# A minibinder against a Gemmatimonadota TY-Chap protein

The binder covered a patch near the N-terminus of the TY-Chap central domain-containing protein from Gemmatimonadota: one face of a helix, the following loop and the exposed edge of a β-strand.

Target sequence: MATVDQTMMKIQRILTGSLGLKIMLDGERIRISFTDSSTQLILTVREWGQDAEGEPRSLVLISAPILLDVTPTPEVFEWVARHGGARFFGHVEVIEATEGKVHLIFSHTLLGDYLDQPELESTMWGILQVADEWDDELQPRFGGQKYRDI

Starting binder, 71 residues: GKLYEYSFFYKDGDEEYLITAELTEEEADKFFGFDFDYDRPVTVEEAIEFLDDNGIDYEVINATEILKEVN

Folding the sequences together gives this model.
């Protein structure tokens, strides 16, 4: 088992200590930007109840924007429904934005209690790669903005 | 420039440290080794020296005990 604080510290050790990544703290979120990618990774640690011994558990939510400020047309929702869950890791979320727009976010959740570097690293790169591929593929169809263009 | 909060981690023998500081993007690039004209700090002492020399306020947390129970 691992608390939110324990999992946050473990992630920071992996990201900055082992992987040498530049991580920015934004409230309870960790943000990682890349010069050679059109998107960003966002990691959030959340509490997830207790184990059988009453000890706290945690989750690690990993996400990357695909497109921001998309007009939520039926075509967008149909694409998400048909294709948004088609990868081995991750799923597409449609998140309300301002002024009637939505964000398309590619996300995956790991257990904080069992997290190690290989699983975190593989998931991070998989999420980043898919979101990066899809922002190029989908922007001509759905509009919106890539993270790097903001 | 604009300041953002960054976090970086150091291991020193049996002890582990997390440092947080508000840095400009240029300062962060030097600190994390993305500025090719500057050698990044690689020890906690070098990191603190960099921050002190630049007049940057920071927090240091000894993370040793909290990390014992999650490995």

The binder's first strand paired with the target's Ile23 to Leu25, while its second strand and third helix lay against the target's Met9 and Arg13. All structures and binding outcomes here were predicted by computer, and none was measured. Each design was made from the best so far, the working design, and compared with it. Edited residues belong to the binder, and their contact partners to the target.

## Leu67Tyr

Leu67, in the third helix, rested on Met9, Lys10 and Arg13. Following Leu67Tyr, the predicted complex was far less stable. No reliable pose emerged, perhaps because the phenol ring was too bulky against the target helix.

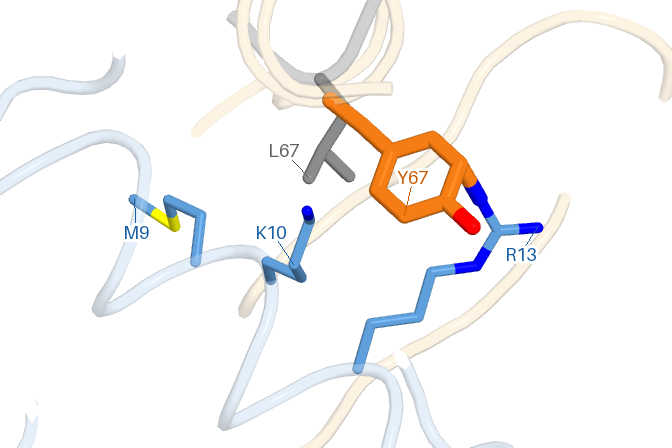
Leu67Tyr beside Met9, Lys10 and Arg13, with the old side chain gray, the new one orange and target residues blue. Dashes in these pictures mark polar contacts in a single prediction; a bond that most other predictions lack is treated as absent in the text.

## Glu5Thr, Tyr6Thr, Glu16Lys and Leu18Tyr

In the first strand, Glu5 paired with the Leu25 backbone and Tyr6 lay on Lys22 and Met24. In the second, Glu16 formed a salt bridge with Arg13 and Leu18 touched Met9 and Gln12. Together the edits greatly weakened predicted binding, leaving the pose uncertain. Lysine might have repelled Arg13, but no edit could be singled out.

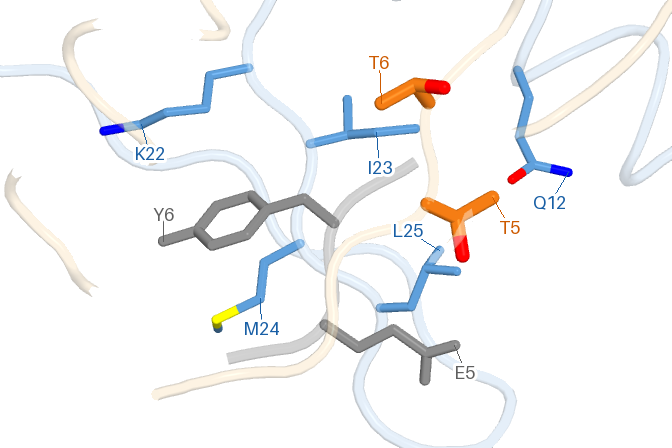
Glu5Thr and Tyr6Thr, overlaid on the earlier pose, near Gln12 and Lys22 to Leu25.

## Leu67Gly

This edit removed the side chain lying across Met9, Lys10 and Arg13. The prediction was a large step back from the working design, with no convincing placement. Glycine probably left a gap and loosened the helix.

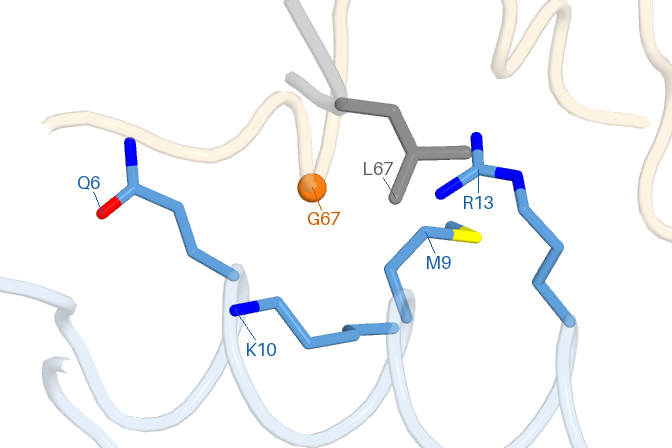
Leu67Gly beside Gln6, Met9, Lys10 and Arg13.

## Val70Leu

Val70, late in the third helix, touched Ala2 and Gln6. With leucine, the modelled complex was about equally stable. The longer side chain also reached Lys10, but the binder's Phe9 lost Gly17, possibly an even trade. Val70 stayed.

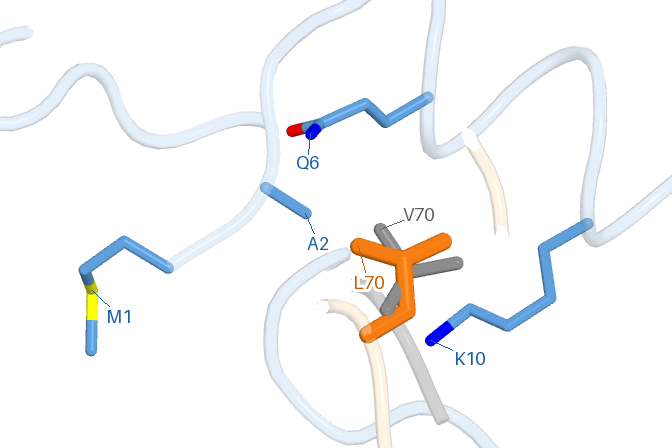
Val70Leu near Met1, Ala2, Gln6 and Lys10.

## Glu25Pro and Ile66Glu

Glu25, in the first helix, grazed Lys22, while Ile66, in the third, met Asp5, Gln6 and Met9. The pair weakened predicted binding. Pro25 still grazed Lys22. Glu66 hydrogen-bonded to Gln6 and kept Met9 but lost Asp5, and the binder's Ala63 left Met9. A carboxylate may have suited this partly greasy spot poorly, though proline could share the blame.

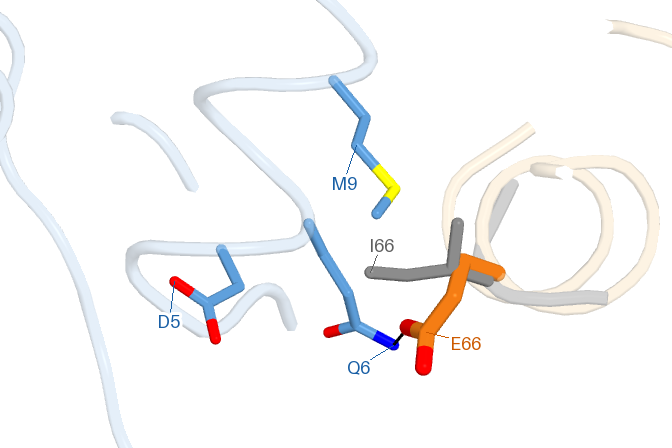
Ile66Glu beside Asp5, Gln6 and Met9.

## Glu5Leu

Glu5 lay against Leu25, backbone bonded to backbone. Leucine brought a large predicted regression, and the pose became unreliable. It could in principle have made the same backbone bond, so the contacts offered no explanation.

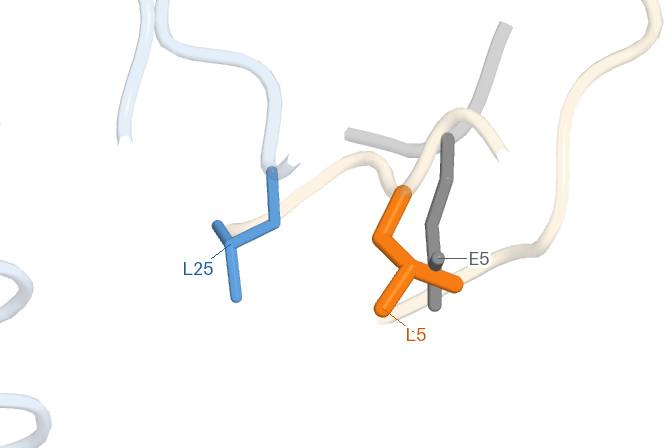
Glu5Leu beside Leu25.

## Ala63Pro

Ala63 sat against Met9 from the third helix. After the edit, the computed complex was much less stable. Pro63 still touched Met9, and the binder's Phe9 even gained packing against Thr16. Lacking an amide hydrogen, proline may have strained the helix.

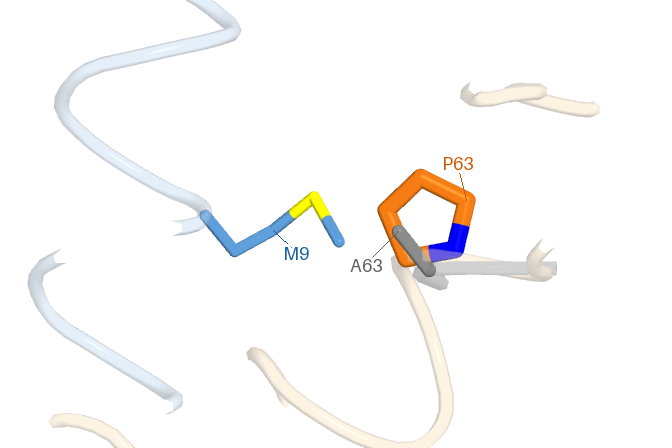
Ala63Pro beside Met9.

## Leu18Glu

Leu18 reached from the second strand to Met9 and Gln12. Glutamate sharply weakened predicted binding and gave no dependable pose. Burying a charge against methionine was the likely cost.

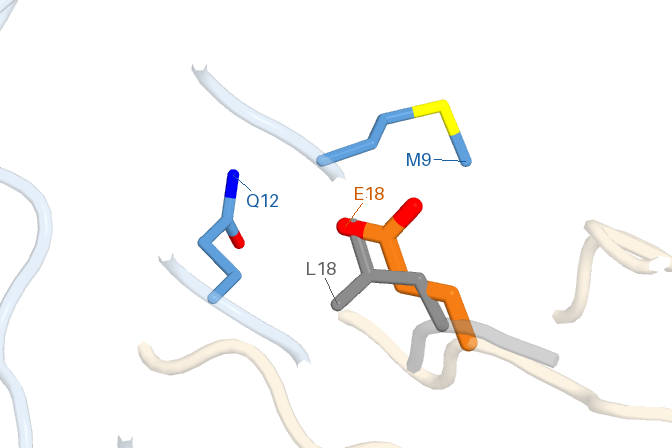
Leu18Glu beside Met9 and Gln12.

## Phe8Tyr

Phe8, in the first strand, only brushed Thr16. Tyrosine was a predicted improvement and entered the working design. It settled against Thr16 and hydrogen-bonded to its backbone, so the added hydroxyl probably anchored the ring at the end of the target helix.

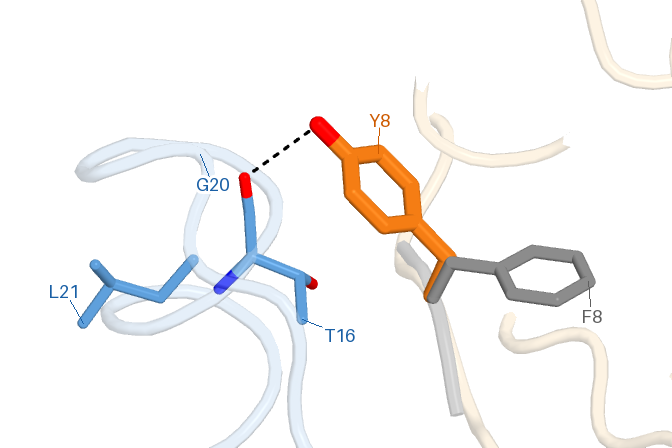
Phe8Tyr near Thr16, Gly20 and Leu21.

## Glu5Lys and Glu22Leu

Glu5 paired with Leu25, while Glu22, in the second strand, had no lasting target contact. Following both edits, the predicted complex was more stable, and both were kept. Lys5 made the same contacts as before and Leu22 stayed off the interface. Shedding two negative charges may have helped against this acidic target.

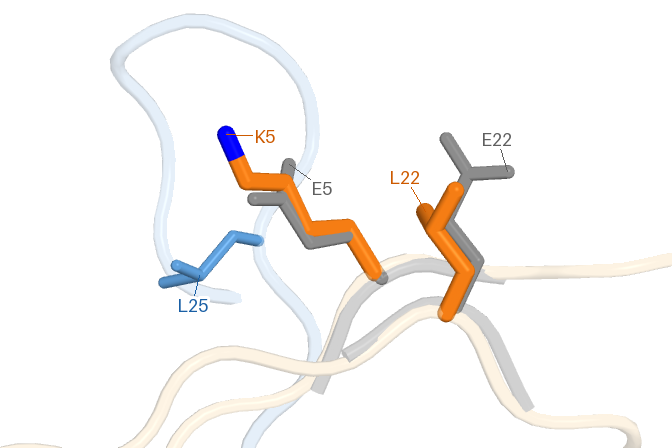
Glu5Lys and Glu22Leu, with the target's Leu25.

## Asn71Ser

The terminal Asn71 by now scarcely reached Lys10. Serine left predicted binding essentially unchanged and was not adopted. It made a backbone hydrogen bond with Lys10 and touched Tyr114, but contacts at a presumably mobile chain end seemed to count for little.

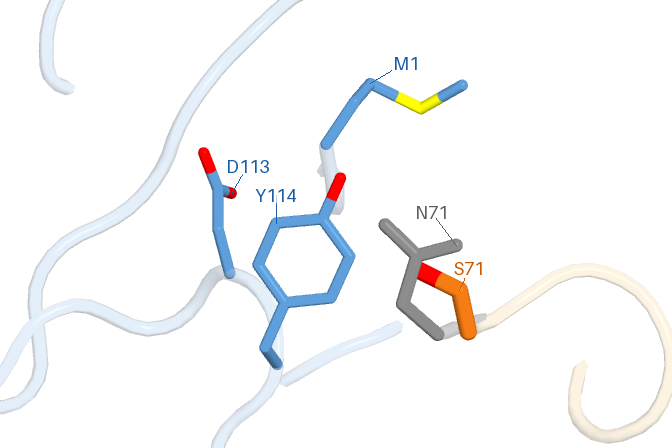
Asn71Ser near Met1, Asp113 and Tyr114.

## Ala28Pro, Asp29Met, Phe32Trp and Ala63Glu

In the first helix, Ala28 skimmed Lys22 and Asp29 formed a salt bridge with it. Phe32, in a loop, no longer held a steady contact, and Ala63 touched Met9. The combination was predicted to fall far behind the working design, with no trustworthy pose. The lost acid, the helical proline and the charge beside Met9 were all plausible causes.

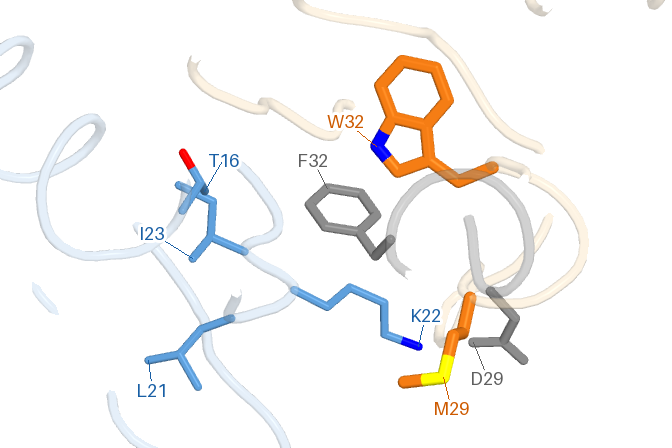
Phe32Trp and Asp29Met, overlaid on the earlier pose, near Thr16, Leu21, Lys22 and Ile23.

## Lys5Glu

This edit restored the original residue where Lys5 paired with Leu25. The modelled complex was far less stable, and its pose was unresolved. Lysine therefore mattered alongside Leu22, perhaps through charge. Glutamate had allowed a pose in earlier designs, so the effect seemed to depend on context.

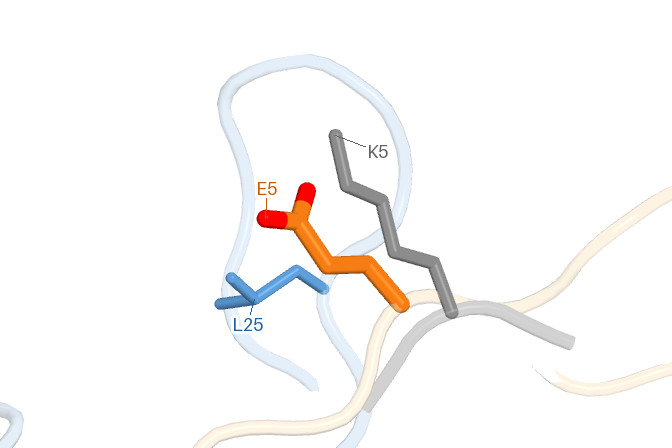
Lys5Glu beside Leu25.

## Tyr8Trp and Leu67Phe

Tyr8 hydrogen-bonded to the Thr16 backbone, and Leu67 covered Met9, Lys10 and Arg13. The two edits markedly weakened predicted binding. Trp8 touched Thr16 without the bond. Phe67 kept its partners, but the binder's Ala63 lost Met9 and Ile66 lost Asp5, as though the ring had wedged the helix away. Either edit could have been responsible.

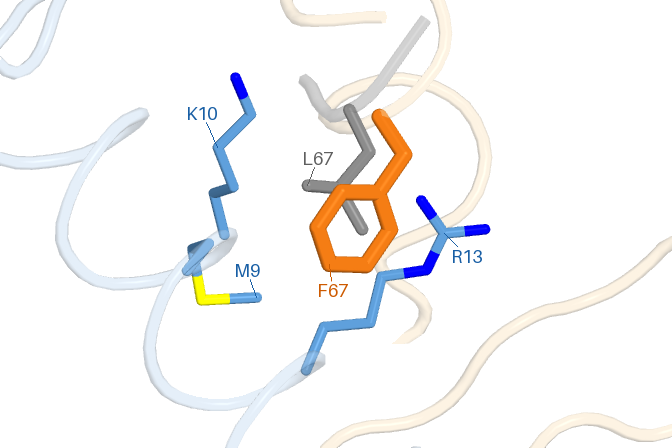
Leu67Phe beside Met9, Lys10 and Arg13.

## Tyr4Lys and Tyr8Phe

In the first strand, Tyr4 lay on Met24 and Tyr8 held Thr16. The prediction was a regression. Lys4 still touched Met24, and the binder's Ser7 gained packing and a backbone bond with Ile23, but Phe8 lost the hydrogen bond and hardly reached Thr16. That fitted a role for the hydroxyl, although losing the Tyr4 ring may also have hurt.

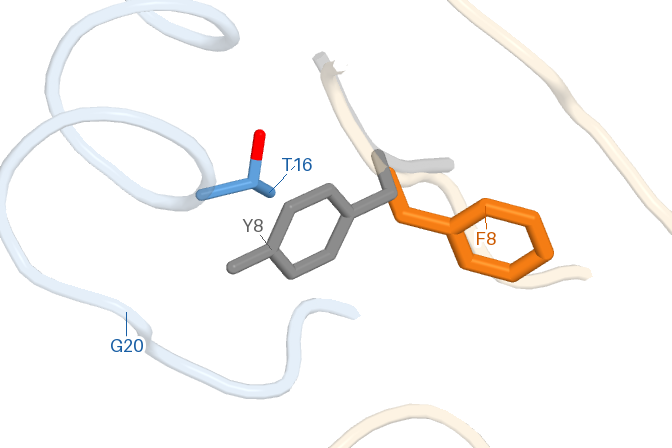
Tyr8Phe near Thr16 and Gly20.

## Phe9Ile, Tyr10Phe, Phe34Pro and Phe50Ala

Phe9, in the first strand, lay on Arg13 and made a backbone hydrogen bond with Thr16, while Phe34, in a loop, touched Lys22. Neighbouring Phe9, Tyr10 had no regular target contact, nor had Phe50 in the second helix. With these edits the predicted complex was more stable, and all four were carried forward.

Ile9 kept both contacts, Pro34 moved onto Gly20 and Leu21, and Phe10 and Ala50 remained off the interface. The binder's Tyr8 gained Gly20 and its Ala28 gained Lys22. This suggested a closer fit around the target loop, without showing which edit produced it.

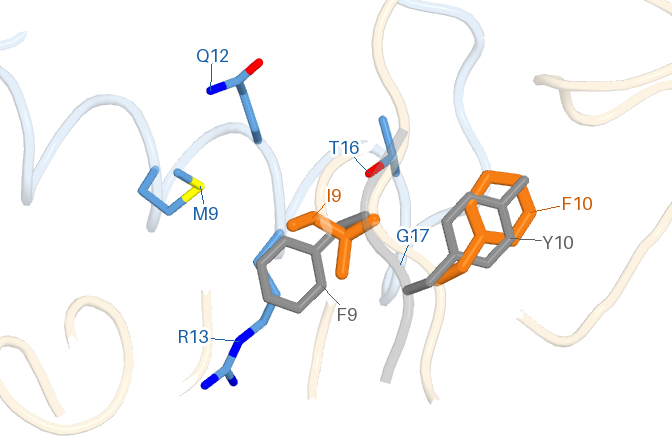
Phe9Ile and Tyr10Phe near Met9, Gln12, Arg13, Thr16 and Gly17.

## Tyr8Phe and Glu69Arg

Tyr8 touched Thr16 and Gly20 and bonded to the Thr16 backbone, while Glu69, in the third helix, hydrogen-bonded to Gln6. The pair greatly weakened predicted binding. Phe8 retained only its packing on Thr16, and Arg69 scarcely met Gln6. The binder's Glu25 lost a salt bridge with Lys22, and Leu67 lost Lys10. New contacts from Ser7 to Ile23 and Ile9 to Gln12 apparently could not offset these losses.

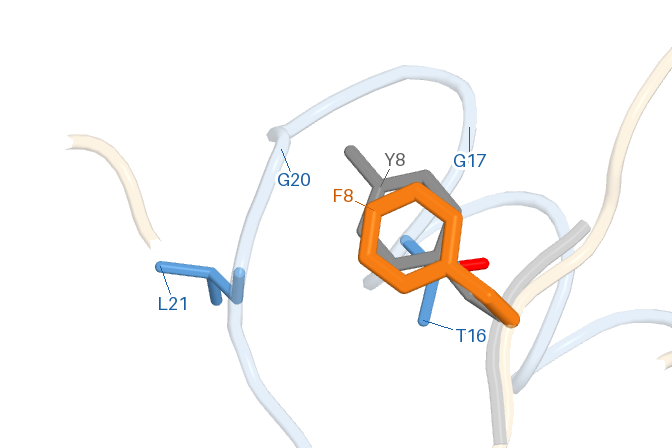
Tyr8Phe near Thr16, Gly17, Gly20 and Leu21.

## Ile9Leu and Glu16Tyr

Both old residues lay against Arg13, with Glu16 supplying a salt bridge and Ile9 a backbone bond with Thr16. The result was a large predicted setback, without a credible pose. Losing the charge partner of Arg13 was a likely cause, though leucine also favors strands less than isoleucine.

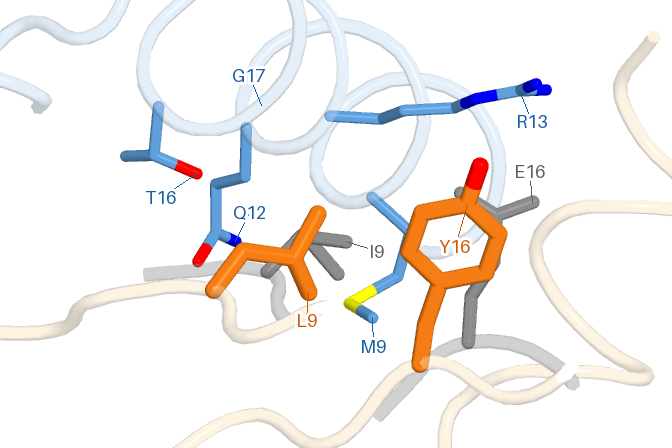
Ile9Leu and Glu16Tyr near Met9, Gln12, Arg13, Thr16 and Gly17.

## The final design

The best design carried Glu5Lys, Phe8Tyr, Phe9Ile, Tyr10Phe, Glu22Leu, Phe34Pro and Phe50Ala. It was predicted to bind far better than the starting binder, with a confidently modelled interface.

Final sequence: GKLYKYSYIFKDGDEEYLITALLTEEEADKFFGPDFDYDRPVTVEEAIEALDDNGIDYEVINATEILKEVN

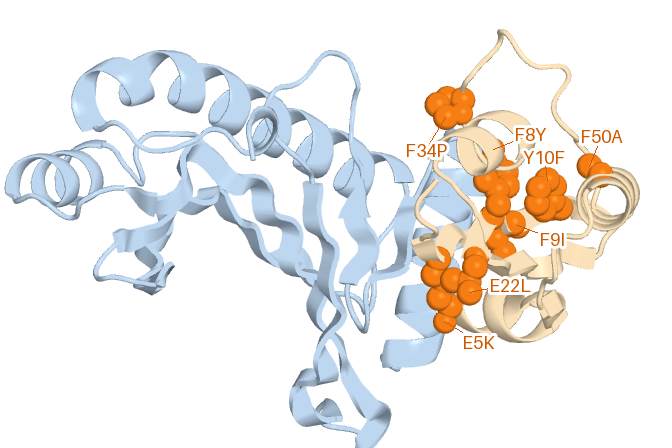
The final complex, with the target pale blue, the binder pale orange and side chains that differ from the start as orange spheres.

## What this target wants

The predictions favored a binder strand paired with the target's Leu25, carrying lysine at position 5, and a tyrosine at 8 bonded to the target's Thr16 backbone. Tyr4 and Tyr6 on that strand covered the target's Met24.

Around the target's Met9, they favored compact nonpolar side chains at binder positions 18, 63, 66 and 67. The best design also offered acids to the target's basic residues: Glu16 to Arg13, and Glu25 and Asp29 to Lys22. Its Ile9 lay on Arg13 and its Pro34 on the target loop, although these residues and the acids were only tested in combination. Binder positions 70 and 71 tolerated the conservative changes tried.

The predictions argued against charge beside the target's Met9, a ring or glycine at binder position 67, proline at 63, leucine or glutamate at 5, and giving up the Tyr8 hydroxyl.